# Nanobody variants against a BrnT family toxin

The target was a BrnT family toxin from Azospirillum.

Target sequence: MTHRWDPVKAALNLANHGVPFELAEVLFTGPVQEVTDIRRDYGEVRIQAYGRINGRLFQCVYTWRDDGRTRWIISFRKANKREERRYG

Starting nanobody, numbered sequentially along the chain: EVQLVESGGGLVQPGGSLTLSCAASGFTGIFDYMAWYRQAPGKKRELVAGIFDDGFIFYMDSVKGRFTISRDNAKNSVYLQMNSLRAEDTAVYYCAAVRTGRDGYMYWGQGTLVTVSS

Here is the predicted structure of the unmutated complex.
Amino acid sequence: MTHRWDPVKAALNLANHGVPFELAEVLFTGPVQEVTDIRRDYGEVRIQAYGRINGRLFQCVYTWRDDGRTRWIISFRKANKREERRYG
Amino acid sequence: EVQLVESGGGLVQPGGSLTLSCAASGFTGIFDYMAWYRQAPGKKRELVAGIFDDGFIFYMDSVKGRFTISRDNAKNSVYLQMNSLRAEDTAVYYCAAVRTGRDGYMYWGQGTLVTVSS
């Protein structure tokens, strides 16, 4: 399983949320709850993954690439209070 | 302008310890996120550990249990205590610091070399 991303998106995500996309390597070593993102038509299926790193809940949005061998990371941030209640 | 300067690198035997330090100058606020990265010869730069301004800490699996990250906001500094060093930890270690927001930016240090060799 490989995690990859657009470097420009990673830099923007870091500037906006303070979360490096490399954290995907840690997030997906533990339990995650995944939800298909149906709110928008992205031209591809996007998956919202919720998981904890050292007790803090995060949301990572990704899409599958390379026939399910690669998670292509789109966004990564700390979960909000509503998400904590639902997925926490 | 903002500068990050790493120190504390050197030659150490396997099983040994080192403390890396990184001091920021030219910035009067608190960085939202500070981290250590490393780059071994012939490899891509990789994240090692990070620490947020609210004290949240994370480690990559390769160093978990051996390395400890900490920061001193009054000094705009971040530290990496490296214990139980292995040959695989040999790399140039880089400090990074991030301001988030509309003008968010990531700053890098020049690196400090850590060599673990018997």
């Amino acid at each position: 399983m490989t995690h990859r991303w657009d470097p420009v998106k990673a830099a923007l995500n870091l500037a906006n949320h303070g979360v490096p996309f490399e954290l995907a390597e840690v997030l997906f070593t533990g339990p995650v709850q995944e939800v298909t993102d149906i709110r928008r038509d992205y031209g591809e299926v996007r998956i919202q993954a919720y998981g904890r790193i050292n007790g803090r809940l995060f949301q990572c949005v990704y899409t599958w690439r390379d026939d399910g061998r690669t998670r292509w990371i789109i966004s990564f941030r700390k979960a909000n209070k509503r998400e904590e209640r639902r997925y926490g | 302008e903002v500068q990050l300067v790493e120190s504390g690198g050197g030659l150490v035997q396997p099983g040994g310890s080192l403390t890396l330090s990184c001091a920021a100058s030219g910035f009067t606020g608190i960085f939202d996120y500070m981290a250590w990265y490393r780059q071994a010869p012939g490899k891509k730069r990789e994240l090692v550990a990070g620490i947020f301004d609210d004290g949240f800490i994370f480690y990559m699996d390769s160093v978990k249990g051996r390395f400890t990250i900490s920061r001193d906001n009054a000094k705009n500094s971040v530290y990496l205590q490296m214990n139980s060093l292995r040959a695989e930890d040999t790399a140039v270690y880089y400090c990074a610091a991030v301001r988030t927001g509309r003008d968010g930016y990531m700053y890098w240090g020049q690196g400090t070399l850590v060599t673990v060799s018997s």

All structures and effects on binding below are a prediction model's estimates, not measurements.

## Round 1: Phe56Tyr/Tyr59Trp

In the binder's CDR2, Phe56 lay against target Ile53, Asn54, Arg56 and Phe58, while Tyr59 grazed target Val26. Checked in silico, Phe56Tyr/Tyr59Trp looked like a downgrade, and the starting design remained the parent. The variant had no reliable pose, so contacts could not show which replacement was responsible.

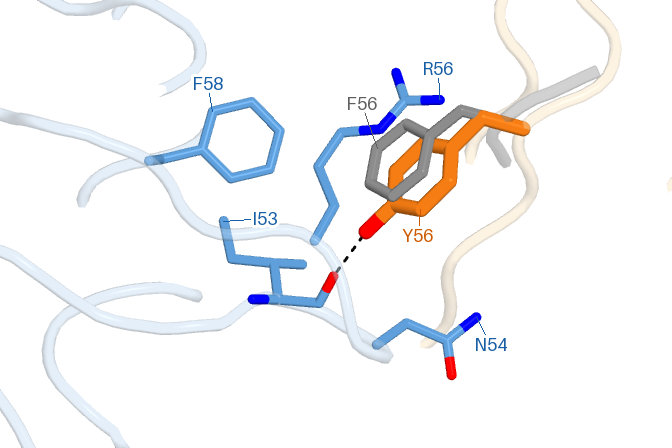
Phe56Tyr beside target Ile53, Asn54, Arg56 and Phe58, with the old side chain gray, the new one orange and target residues blue. Throughout, dashed lines are the polar contacts of just the one model drawn; the text follows the consensus of the predictions, so the two can differ.

## Round 2: Asp54Asn/Arg99Gly

Binder Asp54 in CDR2 formed a salt bridge with target Arg56, and Arg99 in CDR3 just reached target Ala15. With Asp54Asn/Arg99Gly, affinity was predicted to fall sharply, and the parent was kept. The binder could not be placed with confidence. Losing the charge opposite target Arg56 was a plausible cause, though glycine may also have loosened CDR3.

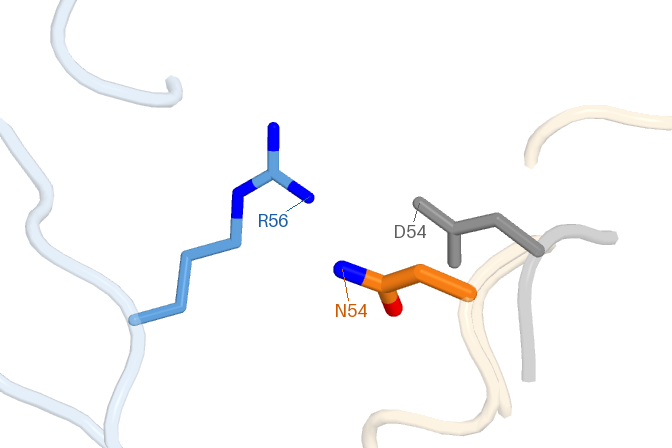
Asp54Asn beside target Arg56.

## Round 3: Arg99Phe/Thr100Asn

Both CDR3 residues met target Ala15, Arg99 faintly and Thr100 more closely. Applied to the parent, Arg99Phe/Thr100Asn strongly disfavored predicted binding and was dropped. No dependable complex emerged, so the effect of the added ring could not be separated from that of the polar amide.

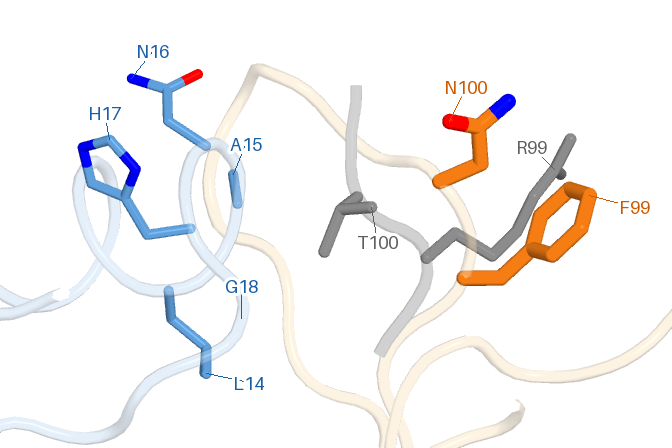
Arg99Phe/Thr100Asn beside target Leu14 through Gly18.

## Round 4: Tyr33Asp/Phe52Ser

Binder Tyr33 in CDR1 rested on target Leu14 and Pro20, and Phe52 in CDR2 on target Gly18 and Val19. Under Tyr33Asp/Phe52Ser, computed binding was far worse, and the parent stood. The pose was uncertain. Trading two rings for small polar groups probably left this largely nonpolar patch poorly covered, although neither replacement was tested alone.

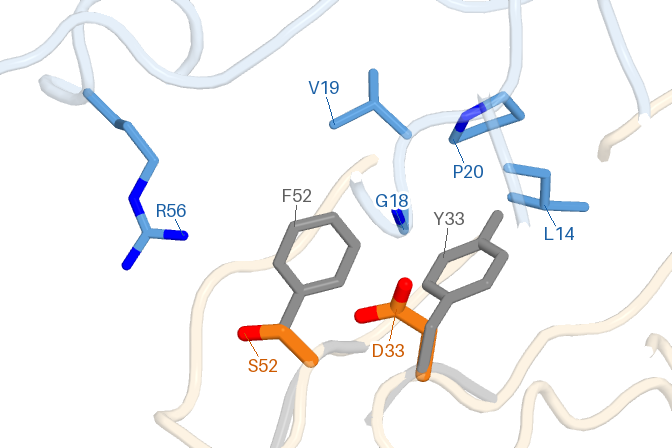
Tyr33Asp/Phe52Ser laid onto the parent's pose, with target Leu14, Gly18, Val19, Pro20 and Arg56.

## Round 5: Thr100Leu

Binder Thr100, which leaned on target Ala15, was changed by itself. In silico, Thr100Leu looked like a step down and was not kept. There was no trustworthy pose to inspect, but leucine may have been too bulky where CDR3 met the target helix carrying Ala15.

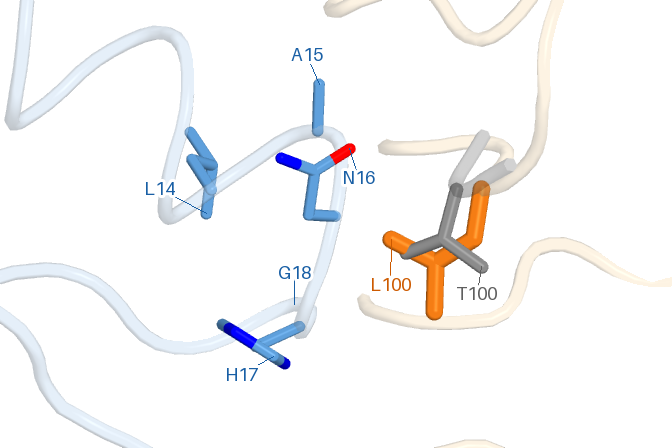
Thr100Leu beside target Leu14 through Gly18.

## Round 6: Phe56Leu/Met106Val

Binder Phe56 contacted target Ile53, Asn54, Arg56 and Phe58, and Met106 in CDR3 contacted target Leu14. With Phe56Leu/Met106Val, affinity was expected to rise substantially, and this variant became the parent.

Leu56 retained target Asn54 and Arg56, while Val106 reached target Leu14 and Ala15. Elsewhere, binder Phe52 gained target Phe58, binder Asp53 formed a salt bridge with target Lys78, and binder Thr100 shifted from target Ala15 to His17. Binder Met60 left target Val26, and binder Gly101 lost its backbone hydrogen bond with target Ala15. The smaller side chains may have let the nanobody settle differently, but the gain could be credited only to the pair.

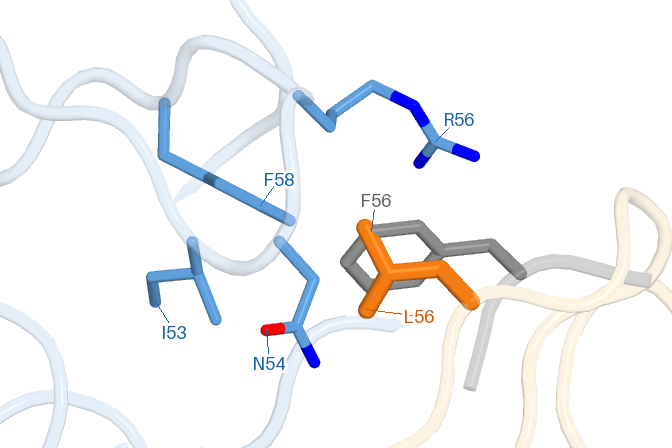
Phe56Leu beside target Ile53, Asn54, Arg56 and Phe58.

## Round 7: Val106Thr

Binder Val106 sat against target Leu14 and Ala15. Applied to the parent, Val106Thr was about neutral for predicted binding, and valine stayed. Threonine only skimmed the same residues. It resembles valine in shape, with a hydroxyl in place of one methyl, and the looser contact apparently cost little.

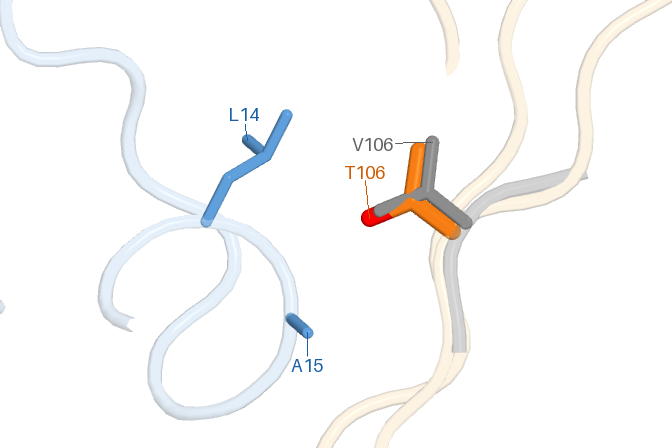
Val106Thr beside target Leu14 and Ala15.

## Round 8: Asp53Trp

Binder Asp53 in CDR2 held the salt bridge with target Lys78. Under Asp53Trp, modelled binding was worse, so aspartate was retained. Tryptophan found no stable contact, and binder Phe52 also lost its packing against target Lys78. The large ring seemed to give up a charge pair and disturb its neighbor without offering anything in return.

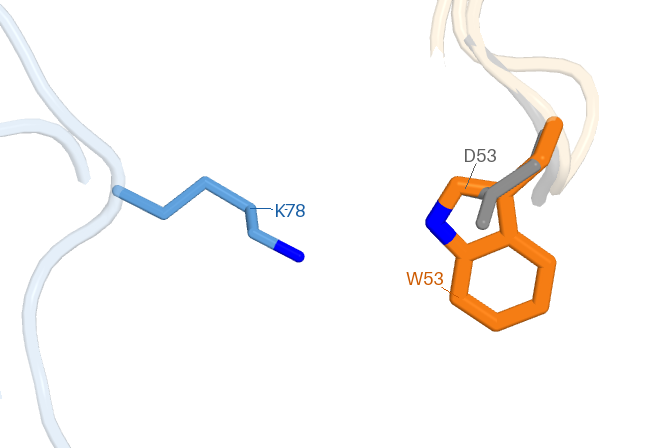
Asp53Trp beside target Lys78.

## Round 9: Ile57Asn/Thr100Ala

Binder Ile57 in CDR2 made a backbone hydrogen bond to target Asn54, and binder Thr100 lay against target Asn16 and His17. Checked computationally, Ile57Asn/Thr100Ala looked like an upgrade, and both replacements were carried forward.

Asn57 preserved the backbone bond, and Ala100 stayed on target His17. Next to it, binder Gly101 gained backbone-to-backbone hydrogen bonds with target Ala15 and Asn16. The smaller alanine may have let CDR3 approach the helix more closely, although a contribution from Asn57 could not be excluded.

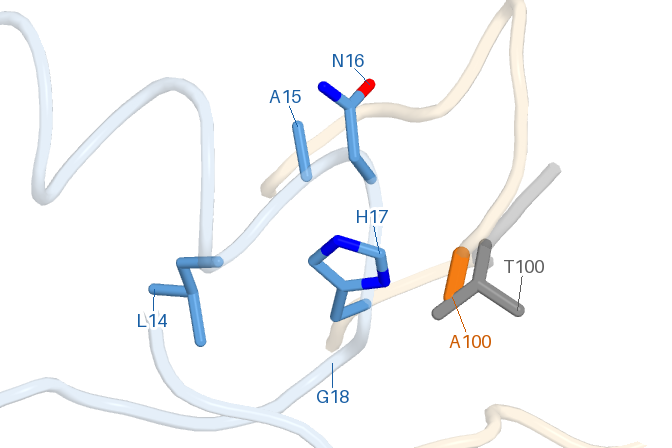
Thr100Ala beside target Leu14 through Gly18.

## Round 10: Phe52Trp

Binder Phe52 touched target Val19, Phe58 and Lys78. With Phe52Trp, affinity was predicted to rise, and the variant became the parent.

Trp52 hydrogen-bonded to the backbone of target Gly18 and pressed against target Leu23 and Phe58. Binder Met60 picked up target Glu25, while the salt bridge from binder Asp53 to target Lys78 disappeared. An indole offers a broader surface than a phenyl ring and an NH that can donate to a backbone carbonyl, which probably outweighed the lost charge pair.

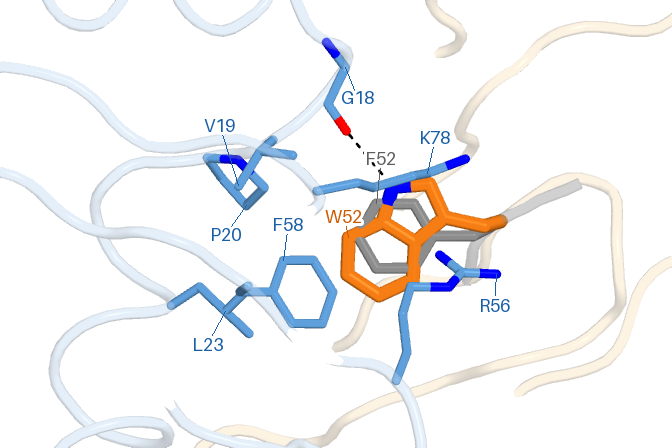
Phe52Trp among target Gly18, Val19, Pro20, Leu23, Arg56, Phe58 and Lys78.

## Round 11: Val98Phe

Binder Val98 in CDR3 rested on target Leu14. Applied to the parent, Val98Phe heavily disfavored computed binding and was discarded.

Phe98 reached target Leu14, Ala15 and Gly18, and binder Leu56 gained target Phe58. However, binder Tyr33 lost target Gly18, binder Ala100 lost target His17, and binder Gly101 lost its backbone bond to target Ala15. The ring likely acted as a wedge, making its own contacts at its neighbors' expense.

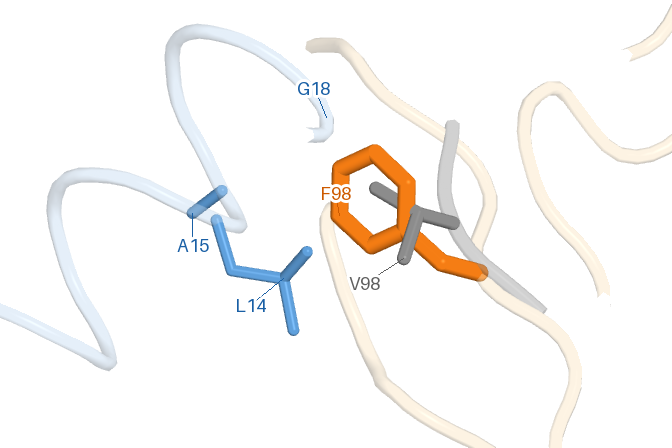
Val98Phe beside target Leu14, Ala15 and Gly18.

## Round 12: Leu56Gln/Tyr59Lys

Binder Leu56 lay against target Asn54 and Arg56, and binder Tyr59 brushed target Val26. Under Leu56Gln/Tyr59Lys, predicted binding was worse, and the parent was unchanged. Gln56 touched and hydrogen-bonded to target Arg56 but no longer packed against target Asn54, while Lys59 had no lasting contact. The new bond may not have repaid the cost of stripping water from the amide, or the lysine may have been responsible.

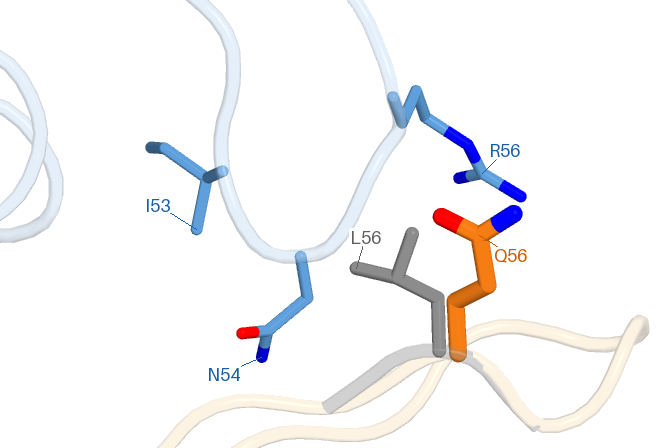
Leu56Gln beside target Ile53, Asn54 and Arg56.

## Round 13: Tyr105Arg

Binder Tyr105 in CDR3 had only glancing contact with target Ala15. Checked in silico, Tyr105Arg looked like a wash and was not adopted. Arginine made the same faint contact, and binder Val98 gained target Ala15. Position 105 seemed too peripheral for this change in chemistry to matter much.

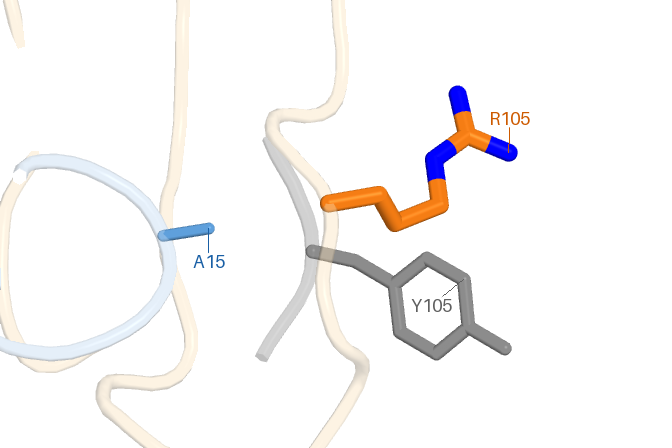
Tyr105Arg beside target Ala15.

## Round 14: Tyr33Leu/Ala100Thr

Binder Tyr33 covered target Leu14, Gly18 and Pro20, and binder Ala100 touched target His17. With Tyr33Leu/Ala100Thr, affinity was expected to hold roughly steady, and the parent stayed.

Leu33 kept only target Pro20, Thr100 met target Asn16 and His17, and binder Gly101 lost its backbone bonds to target Ala15 and Asn16. Binder Asn57 gained a hydrogen bond to target Asn54, and binder Met60 moved from target Glu25 to Val26. The gains may have offset the losses, or the Gly101 bonds mattered less than round 9 suggested.

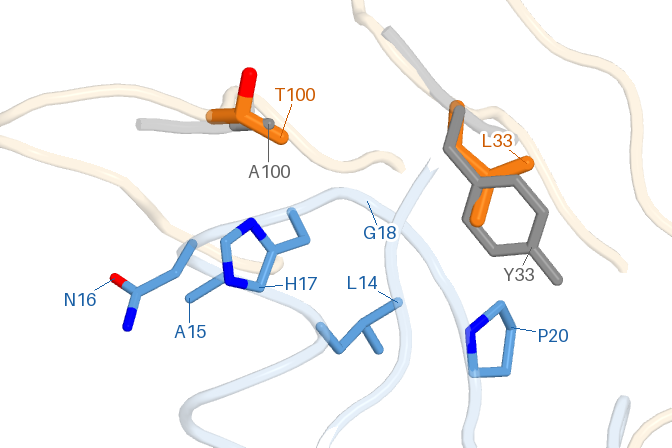
Tyr33Leu/Ala100Thr beside target Leu14 through Gly18 and Pro20.

## Round 15: Leu56Thr

Binder Leu56 contacted target Asn54 and Arg56. Applied to the parent, Leu56Thr was essentially binding-neutral in the model, and leucine was kept. Thr56 only grazed target Ile53, Asn54 and Arg56, while binder Asn57 added a hydrogen bond to target Asn54. Close packing at position 56 appeared dispensable, perhaps because the neighboring bond compensated.

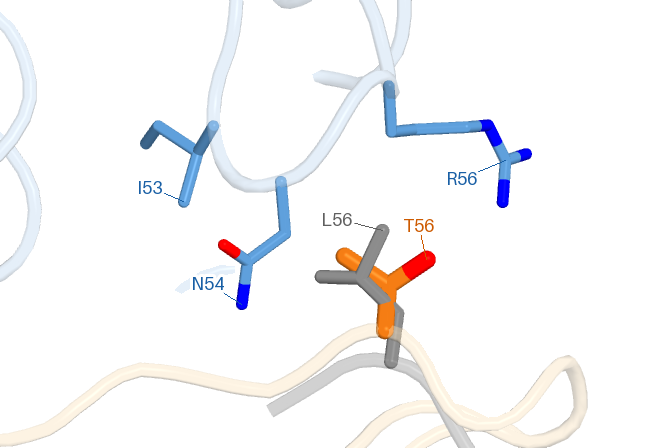
Leu56Thr beside target Ile53, Asn54 and Arg56.

## Round 16: Phe58Gly/Arg102His

The binder's own Phe58, in CDR2, lay on target Pro20 and Leu23, and Arg102 in CDR3 just reached target Asn16. Under Phe58Gly/Arg102His, predicted binding was far worse, and the pair was rejected. No reliable pose was obtained. Removing the ring from a hydrophobic patch seemed the likelier cause, though that replacement was not isolated.

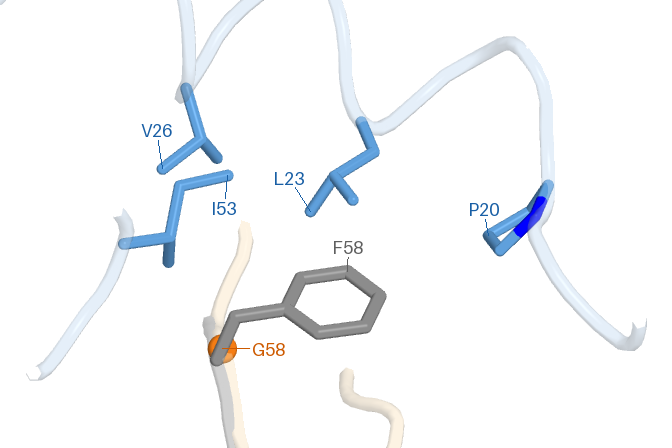
Phe58Gly laid onto the parent's pose, with target Pro20, Leu23, Val26 and Ile53.

## Round 17: Asp53Ala/Tyr59Asn

Binder Asp53 by now only skimmed target Lys78, as binder Tyr59 did target Val26. In silico, Asp53Ala/Tyr59Asn looked about even with the parent, which was retained. Ala53 made no persistent contact, and Asn59 still brushed target Val26. Unlike in round 8, position 53 had no salt bridge to lose and gained no bulk, which could explain the tolerance.

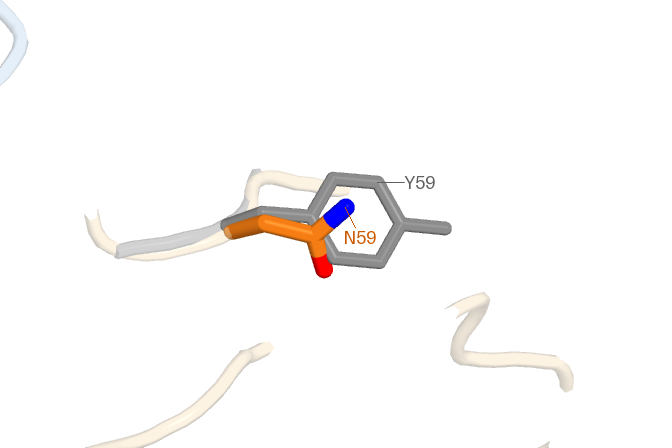
Tyr59Asn, with no target residue close enough to be drawn.

## Round 18: Leu56Tyr/Tyr105Thr

Binder Leu56 rested on target Asn54 and Arg56, and binder Tyr105 lightly touched target Ala15. With Leu56Tyr/Tyr105Thr, affinity was predicted to fall, and neither replacement was kept.

Tyr56 hydrogen-bonded to the backbone of target Ile53 and Asn54 and packed against both, as well as target Arg56 and Phe58. Thr105 remained marginal. These richer contacts did not explain the decline. Together with rounds 1 and 6, it suggested that a ring fitted position 56 poorly, but each comparison included a second replacement.

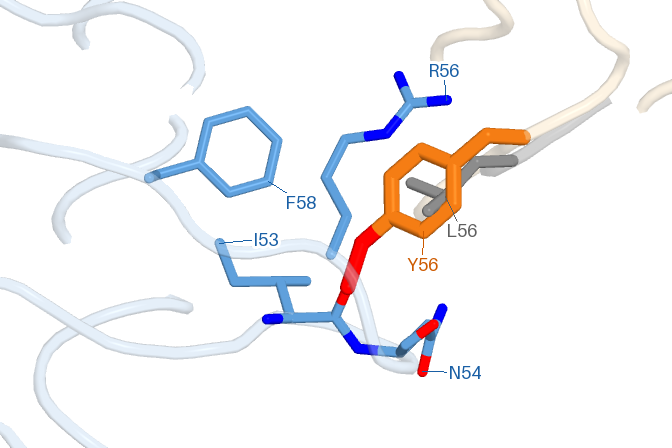
Leu56Tyr beside target Ile53, Asn54, Arg56 and Phe58.

## Round 19: Arg102Asp

Binder Arg102 made slight contact with target Asn16. Applied to the parent, Arg102Asp left computed binding about the same, and arginine stayed. Aspartate touched target Asn16 just as lightly. Tolerance of a charge reversal implied that this side chain contributed little, which pointed further toward Phe58Gly as the trouble in round 16.

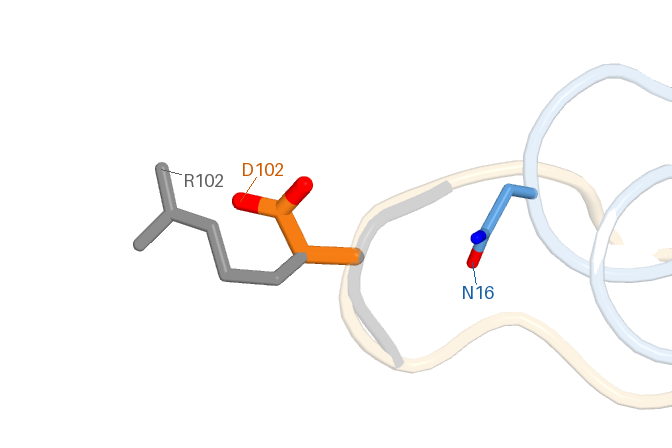
Arg102Asp beside target Asn16.

## The best design and what the target wants

The best design was the parent from round 10, carrying Phe52Trp/Phe56Leu/Ile57Asn/Thr100Ala/Met106Val. Its predicted binding was far better than that of the start, and its interface was modelled with confidence.

Final sequence: EVQLVESGGGLVQPGGSLTLSCAASGFTGIFDYMAWYRQAPGKKRELVAGIWDDGLNFYMDSVKGRFTISRDNAKNSVYLQMNSLRAEDTAVYYCAAVRAGRDGYVYWGQGTLVTVSS

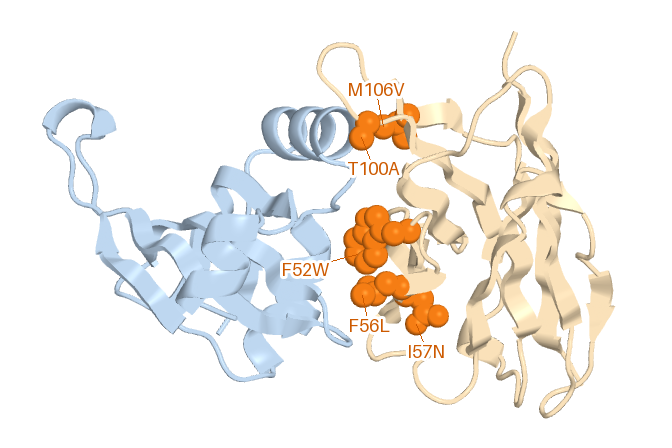
The whole final complex, with the target pale blue, the binder pale orange and side chains that differ from the start as orange spheres.

The predictions favored hydrophobic cover over the target's Gly18 to Pro20 loop and nearby Leu23. Binder Trp52 supplied a broad ring and a hydrogen bond to the target backbone, and was the only gain traced to a single replacement. Binder Phe58 and Tyr33 completed the cover, though leucine at 33 was tolerated in one pair. From the framework, Leu47 met target Pro20 and Glu22, and Met60 met target Glu22 and Glu25; neither was varied.

Around target Asn54 and Arg56, the favored binder had an aspartate at 54 for the salt bridge, a modest side chain such as leucine or threonine at 56, and a backbone hydrogen bond from 57. Along the target helix from Leu14 to His17, the predictions favored compact CDR3 residues: valine at 98, alanine or perhaps threonine at 100 beside Gly101, and valine or threonine at 106. Binder positions 102 and 105 tolerated changes of charge.

The predictions argued against bulk at binder positions 53, 98 and 100. Less directly, through paired replacements, they argued against a ring or glutamine at 56, loss of the charge at 54, and very small or short polar residues in place of the rings at 33, 52 and 58. Extra contacts at one side chain did not reliably improve predicted binding, least of all when they displaced those of its neighbors.